# A nanobody against a Pseudonocardia polyketide cyclase

An arginine in a surface loop is the most distinctive residue of this site, offering a binder both a charged side chain and an open stretch of backbone. It belongs to a Pseudonocardia protein of the polyketide cyclase / dehydrase and lipid transport family. All structures and binding effects described here were computed, and none was measured.

Target sequence: MPTVRTEIDVDAPPEIVWQLITAPDGRDWDPFFARIAGTLEPGERLDVALCATYGGMRFRPRVDVADAPHELVWTGRFLIPGLVDGRHGFRLTRRAGGGTHLEHREEFRGLLVPLAGRVVRDAGAGFAAFNSALKARAEHPDTAPATA

Starting nanobody, numbered sequentially along the chain: QVQLVESGGGSVQAGGSLRLSCAASGKLYRYVGIGWFRQAPGKEREGVAALYPLFGLTYYADSVKGRFTVSLDNAKNTVYLQMNSLKPEDTALYYCAATNNLDARPFRPGDYDYWGQGTQVTVSA

Backbone model:
């Protein structure tokens, strides 16, 4: 079962990092997700779209965990459950100095996963780009109001 | 924003063959799904064939299974619909469509984002 797991330390509190990850708008900083929208409650479906660089794909994952500001987990699928399912997770842990340790991961399951090697590799690159951009945005916040 | 242009339609006697082409302005292999739909006068648009390039999956409507074949030529950025053993019931305006929706079902028109203008196929008895 392939898993992509990335980590980064961010010199900002988990509450700020959470707000950036989960913002329904003002996502120009994000090179990976073009949109994450919807009610962050277990059982609810979100509207998620990837940036064009990563295929511009959109999907409606179901929220598994929404424990602000510590953990967000959702499960998305290709076509039907069981072909390719991705369980996507963000885990934020407060660091001793008041910053955040972010773990950003995806677990892939399903019948077609043996054919998904490129998808798994592209996710790794995408997560790394997301994490670096998030760090830069959180540590150098724009003083202009975010659009709502 | 992909532009899709169908070609290859025409008139043919029952039992004949046609190959439809759909040329795209963007890379079709990067889309979640590519489909062929058709609409006969007075009927709803219906799915005919679909291809999901990421994993090479193909789907066919029961009415065309065994007669039609969908394929993608990545080098030409063109999707084809080979139609054999044509019947008068196959007469319709045929549309090429593409989607980036991971949840898109093969034959639901509302799940497809981009559409061509269509090419007419007429099959005489």
């Amino acid at each position: 079962m392939p898993t992509v797991r990335t980590e980064i330390d961010v010199d900002a509190p988990p509450e700020i990092v959470w707000q950036l990850i989960t913002a329904p708008d003002g996502r120009d900083w994000d090179p990976f997700f073009a949109r994450i929208a919807g009610t962050l409650e277990p059982g609810e479906r979100l509207d998620v779209a990837l940036c064009a660089t990563y295929g511009g794909m959109r999907f409606r994952p179901r929220v598994d965990v929404a424990d602000a500001p510590h953990e967000l987990v959702w499960t998305g699928r290709f076509l039907i459950p069981g072909l390719v399912d991705g369980r996507h997770g963000f885990r934020l842990t407060r660091r001793a100095g008041g910053g955040t340790h972010l773990e950003h991961r995806e677990e892939f399951r399903g019948l077609l996963v043996p054919l998904a090697g490129r998808v798994v590799r592209d996710a790794g690159a995408g997560f790394a780009a997301f994490n670096s951009a998030l760090k830069a945005r959180a540590e150098h916040p724009d003083t202009a109001p975010a659009t709502a | 924003q992909v532009q899709l242009v169908e070609s290859g339609g025409g008139s043919v006697q029952a039992g004949g063959s046609l190959r439809l082409s759909c040329a795209a302005s963007g890379k079709l292999y990067r889309y979640v799904g590519i489909g062929w739909f058709r609409q006969a006068p007075g009927k709803e648009r219906e799915g005919v064939a679909a291809l999901y390039p990421l994993f090479g999956l193909t789907y066919y409507a029961d009415s065309v299974k065994g007669r039609f074949t969908v394929s993608l030529d990545n080098a030409k950025n063109t999707v084809y619909l080979q139609m054999n053993s044509l019947k008068p019931e196959d007469t319709a305006l045929y549309y090429c469509a593409a989607t980036n929706n991971l949840d898109a079902r093969p034959f639901r028109p509302g799940d497809y984002d981009y559409w061509g203008q269509g090419t007419q196929v007429t099959v005489s008895a």

The arginine was target R58. In the starting model, the nanobody's CDR3 paired with its backbone through N100 and L102 and formed a salt bridge with it through D113. CDR2 covered a hydrophobic patch that included target F78, L79, V84 and L112. Each variant was built on the best design so far, called the reference, and compared with it. Mutations always refer to the nanobody.

## R30K, L57Y, Y59F and D103P

Together, R30K, L57Y, Y59F and D103P were predicted to impair binding severely. In the reference, R30 grazed target G55, L57 packed against target F78 and L112, Y59 lay on target L79, and D103 hydrogen-bonded to the backbone of target R60. The variant had no reliable pose. Proline cannot reproduce aspartate's polar interactions, but the other mutations may have shared the blame.

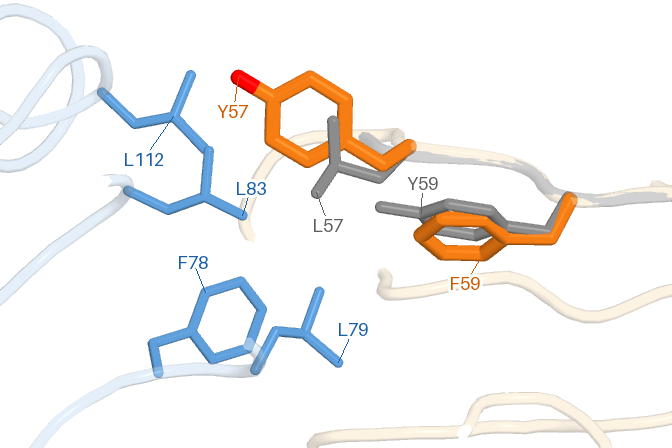
L57Y and Y59F near target F78, L79 and L112, with the variant laid onto the earlier pose, old side chains gray, new ones orange and target residues blue. Each close-up shows one of several predicted models, with close polar atoms joined by dashes; the text follows the consensus of the predictions, so the two can differ.

## Y52I, L57Y, L102H and D103E

With Y52I, L57Y, L102H and D103E, predicted affinity fell sharply. Nanobody Y52 had covered target F78 and L79, while L102 had rested against target F59 and F78. No convincing complex emerged. Losing an aromatic ring and placing a polar histidine on a hydrophobic surface were both plausible costs, though neither was isolated.

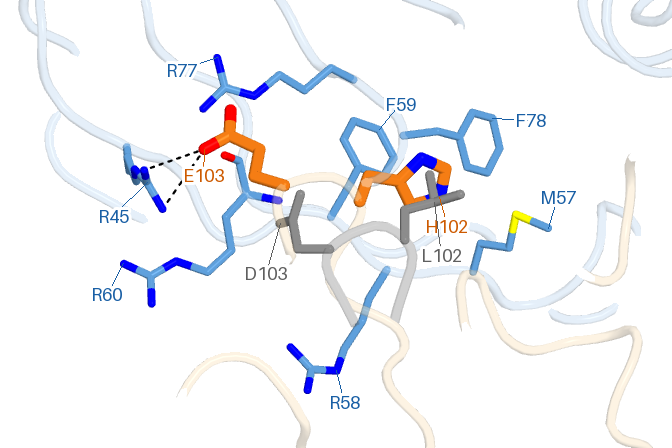
L102H and D103E beside target R58, F59, R60 and F78.

## F55L

F55L alone was expected to give a much weaker binder. The phenylalanine had reached across target F78, V84, L112, L115 and A116, and with leucine the nanobody could not be placed reliably. Since leucine is also hydrophobic, the patch probably needed the size and flat face of the ring.

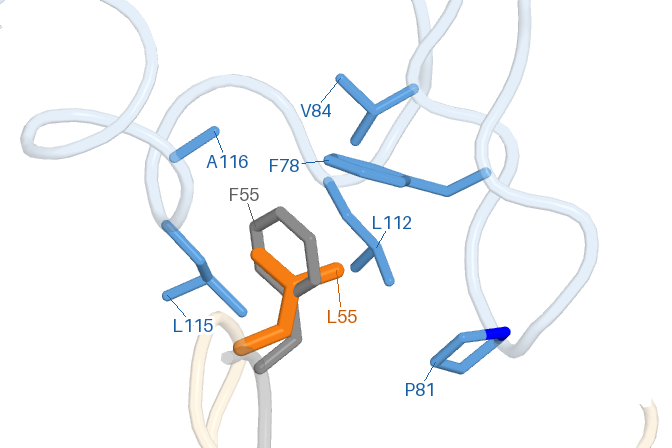
F55L among target F78, V84, L112, L115 and A116.

## Y52E, F55M, Y59S and N101Q

The combination of Y52E, F55M, Y59S and N101Q was predicted to destabilize the complex greatly. It stripped CDR2 of the aromatic rings that had covered target F78 and L79, and lengthened the CDR3 side chain lying against target R58. The resulting pose was uncertain. Methionine may have been another poor substitute for nanobody F55, and a glutamate would be costly to bury nearby.

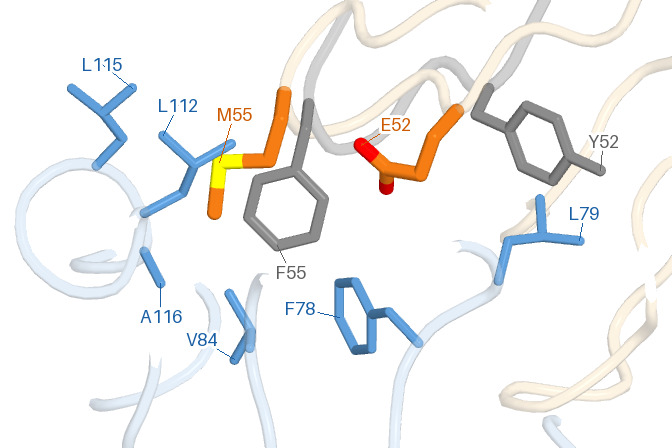
F55M and Y52E near target F78, L79, V84 and L112.

## L54D and L102G

Predicted binding was weaker with L54D and L102G. Nanobody L54 had leaned on target V119, and L102 had combined hydrophobic packing with backbone hydrogen bonds to target R58 and L79. No dependable pose remained. Glycine could in principle keep those bonds, but neither it nor aspartate could replace a leucine's nonpolar surface.

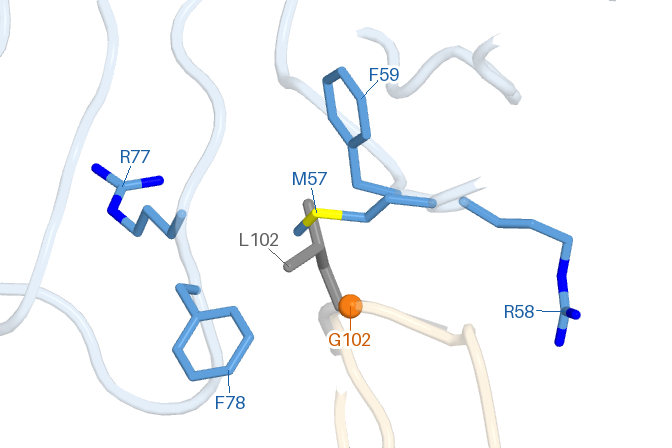
L102G beside target M57, R58, F59 and F78.

## R30Q and V32A

R30Q with V32A left predicted affinity essentially unchanged, and the variant was not kept. Nanobody Q30 brushed target A52, G55 and M57, where the arginine had only brushed G55. Alanine retained just a trace of the valine's packing on target M57. These CDR1 side chains seemed to contribute little in the starting design.

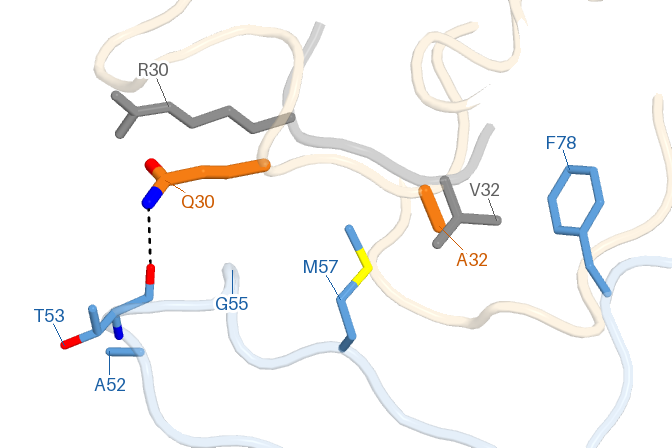
R30Q and V32A near target A52, G55 and M57.

## G33V, I34V, L54M and L102M

The variant carrying G33V, I34V, L54M and L102M was expected to be a weaker binder. Nanobody G33 and I34 had made no lasting target contact, so any effect there was probably on the nanobody's own structure. The methionines replaced the leucines at target V119 and F59 with more flexible chains. Without a trustworthy pose, these effects could not be separated.

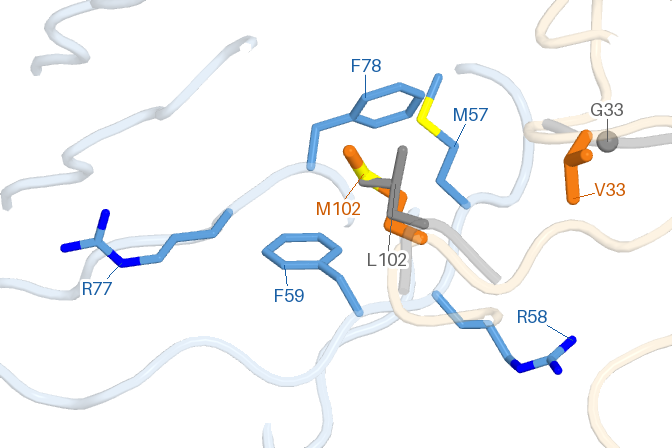
L102M and G33V, shown with target M57, R58, F59 and F78.

## V32F and N100F

Introducing V32F and N100F decreased predicted affinity. The valine had touched target M57, and the asparagine had sat against target G56 while pairing with the R58 backbone. The variant found no clear binding position, perhaps because the new rings crowded the same short target loop.

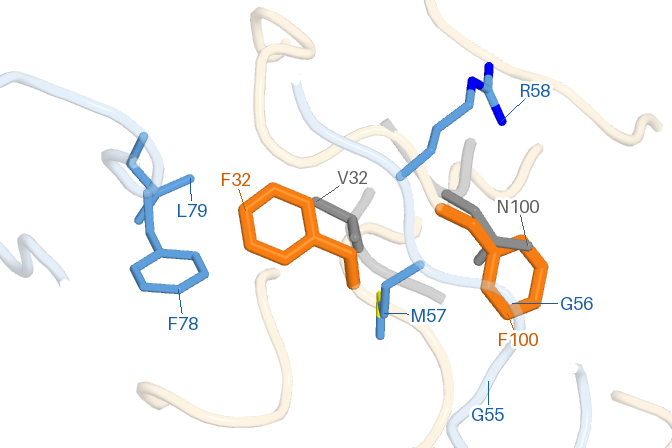
N100F and V32F around target G56, M57 and R58.

## L102I and D103P

L102I and D103P were predicted to impair binding. The original residues had hydrogen-bonded to the backbone of target R58, L79 and R60, and the variant could not be positioned with confidence. A beta-branched residue followed by proline may have distorted this closely fitted stretch of CDR3.

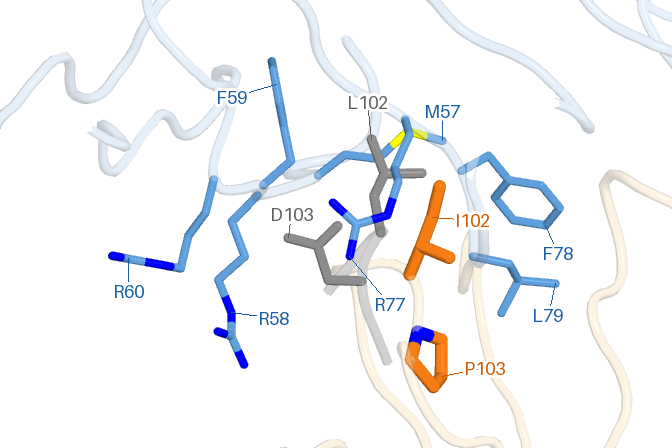
L102I and D103P near target R58, F59, R60 and L79, with the variant laid onto the earlier pose.

## N100Y and A104F

With N100Y and A104F, predicted binding was far weaker. Nanobody A104 had only skimmed target L79, whereas N100 had lain directly along target G56 and R58. The model did not settle on a credible complex. A second ring tried at nanobody position 100 again suggested crowding, although it too came with another mutation.

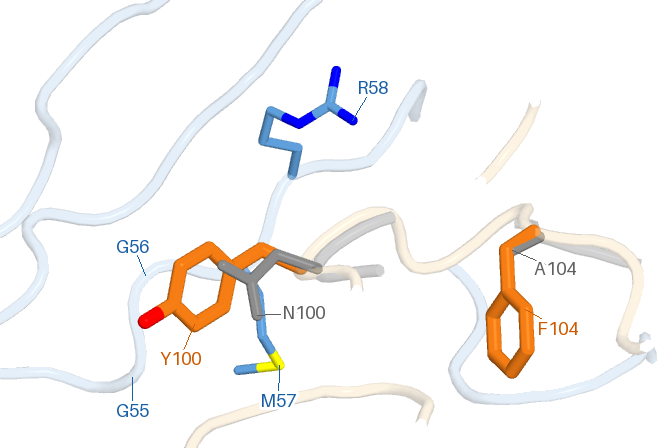
N100Y and A104F, shown with target G55, G56, M57 and R58.

## N101D

N101D on its own was predicted to improve binding, and it became the reference. The asparagine had simply rested against target R58. Aspartate, nearly identical in shape, formed salt bridges with target R58 and R60, and nanobody D103 gained one with R60 as well. The benefit probably came from matching the local positive charge without adding bulk.

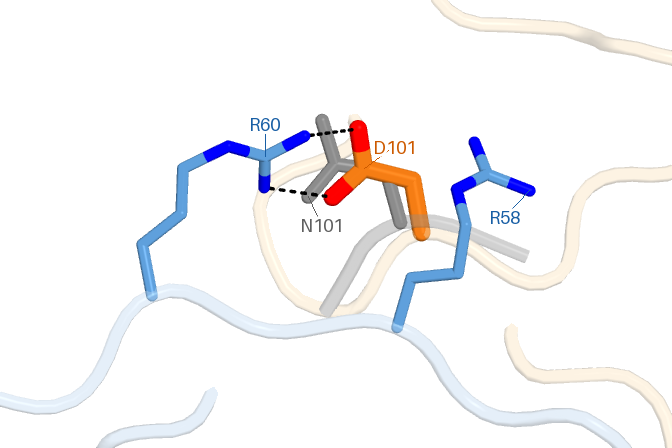
N101D with target R58 and R60.

## R30N and D103E

Adding R30N and D103E increased predicted affinity, and both were carried forward. In the reference, R30 hydrogen-bonded to the backbone of target T53, and the asparagine bonded to target R118 instead. D103 had bridged to target R60, but the longer glutamate engaged R45, R60 and R77, packed against the latter two and bonded to the R60 backbone. Nanobody D101 also settled against target R58.

Extra reach into the arginine cluster was an attractive explanation, though R30N may have contributed. D103E had also appeared in an earlier variant with much weaker predicted binding, where its companion mutations may have outweighed it.

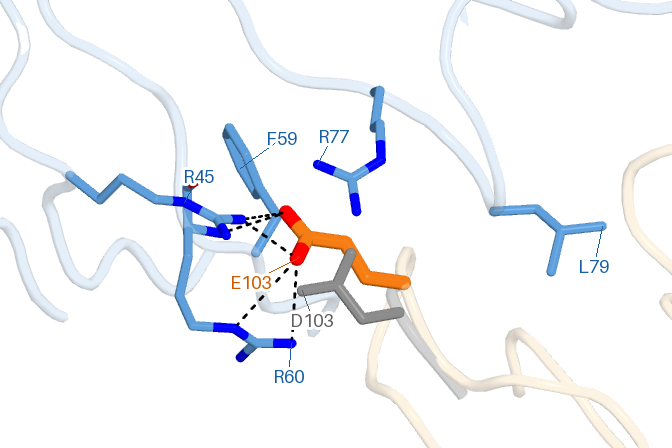
D103E among target R45, F59, R60 and R77.

## F55N, L57M, L102M and A104M

F55N, L57M, L102M and A104M together were expected to yield a far weaker binder. Nanobody F55 and L57 had covered the patch around target F78, L102 had packed on target M57, F59 and F78, and A104 had grazed target L79. No reliable pose survived. Given the F55L result, a small polar asparagine in place of the ring was a likely contributor.

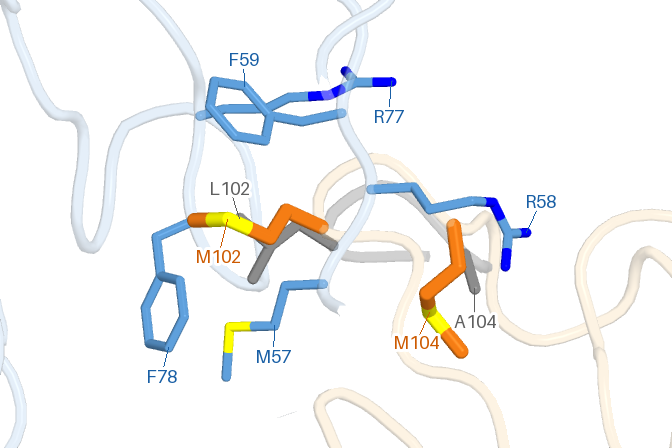
L102M and A104M, shown with target M57, R58, F59 and F78.

## Y31K, V32W, R105L and D111G

The set Y31K, V32W, R105L and D111G was predicted to stabilize the complex greatly, and it became the reference. Nanobody Y31 had made no steady contact, whereas lysine lay against target Y54, despite the like charge of target R118 nearby. V32 had packed on target F78 in the previous reference, and tryptophan instead hydrogen-bonded to the backbone of target G55. L105 packed against target L79, which the arginine had scarcely reached. Position 111 made no steady contact either way.

Elsewhere, nanobody N30 and P53 gained backbone hydrogen bonds to target R118 as Y29 lost one. Nanobody L57 reached target L115, and D101 stopped packing on target R58. The indole's hydrogen bond and the leucine's hydrophobic match were both plausible gains, but no mutation could be credited alone.

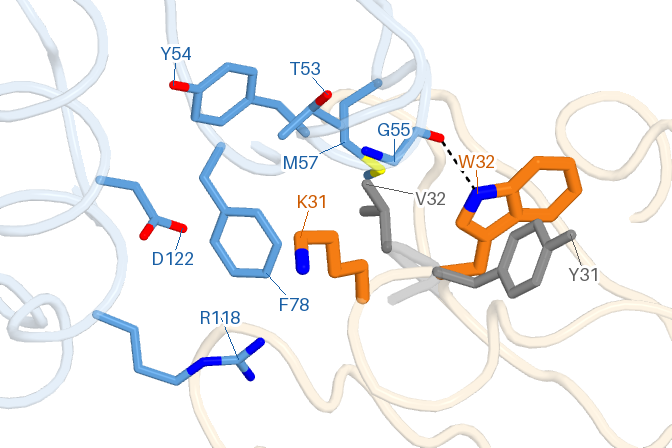
Y31K and V32W near target Y54, G55, F78 and R118.

## L54F and P106L

Predicted affinity decreased with L54F and P106L. The phenylalanine kept the leucine's contact with target V119 and added L50 and M57, while L106 touched target L79 as proline had. Nanobody F55, L102 and L105 also gained packing, on target L79, F78 and I80 respectively. However, N30 and P53 lost their backbone bonds to target R118, and Y52 left target F78. The added bulk may have shifted the loops at a cost that the extra packing did not repay.

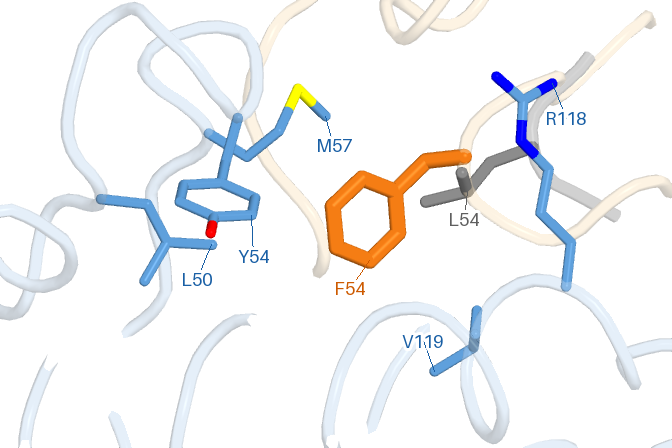
L54F among target L50, M57, R118 and V119.

## E103W

The single mutation E103W was predicted to impair binding drastically. Glutamate had formed salt bridges with target R45, R60 and R77, and the tryptophan variant had no well-defined pose. A large neutral ring could not supply those charge pairs and may also have been too bulky.

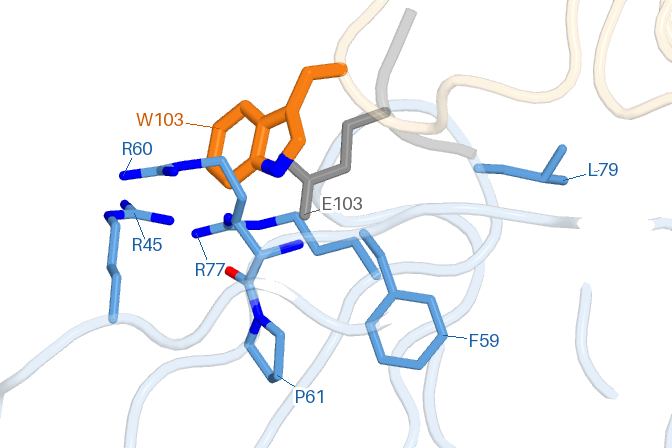
E103W beside target R45, F59, R60 and R77.

## W32F and N100W

W32F with N100W made predicted binding much weaker. Nanobody F32 packed on target M57, F78 and L79 but lacked the indole NH to bond with target G55. W100 touched target G56 and kept the backbone pairing with R58, yet lost the asparagine's further hydrogen bonds to both. Nanobody N30 also let go of target R118, and K31 left target Y54. Lost polar contacts probably outweighed the new packing, although the two mutations were not separated.

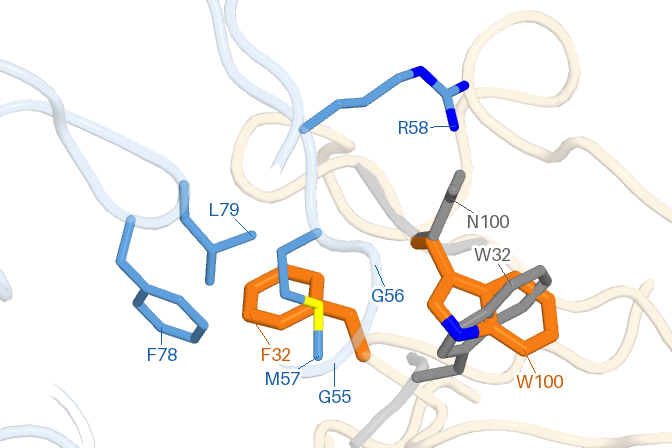
N100W and W32F around target G55, G56, M57 and R58.

## What this target wants from a binder

The best design carried R30N, Y31K, V32W, N101D, D103E, R105L and D111G. Its modelled interface was confident, and its predicted binding was far stronger than that of the starting nanobody.

Final sequence: QVQLVESGGGSVQAGGSLRLSCAASGKLYNKWGIGWFRQAPGKEREGVAALYPLFGLTYYADSVKGRFTVSLDNAKNTVYLQMNSLKPEDTALYYCAATNDLEALPFRPGGYDYWGQGTQVTVSA

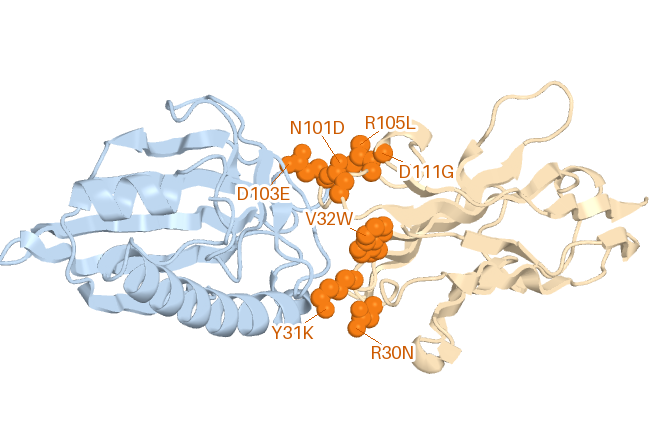
The whole final complex, with the target pale blue, the nanobody pale orange and side chains that differ from the start as orange spheres.

The predictions favored acidic side chains facing target R45, R58, R60 and R77, supplied by nanobody D101, E103 and D113. Between them, nanobody N100 and L102 paired with the backbone of target R58. Every variant replacing either residue lowered predicted affinity, though always alongside other mutations.

On the hydrophobic patch, the models favored phenylalanine at nanobody position 55, supported by Y52, L54, L57 and Y59, with L105 and P106 against target L79. In CDR1, they favored a combination in which N30 bonded to target R118, K31 packed on target Y54 and W32 bonded to the backbone of target G55.

The clearest changes to avoid, each tested alone, were swapping the ring of nanobody F55 for leucine and the charge of E103 for tryptophan. More tentatively, the predictions argued against aromatic residues at nanobody position 100, proline at 103, and extra bulk that gains packing at the expense of hydrogen bonds.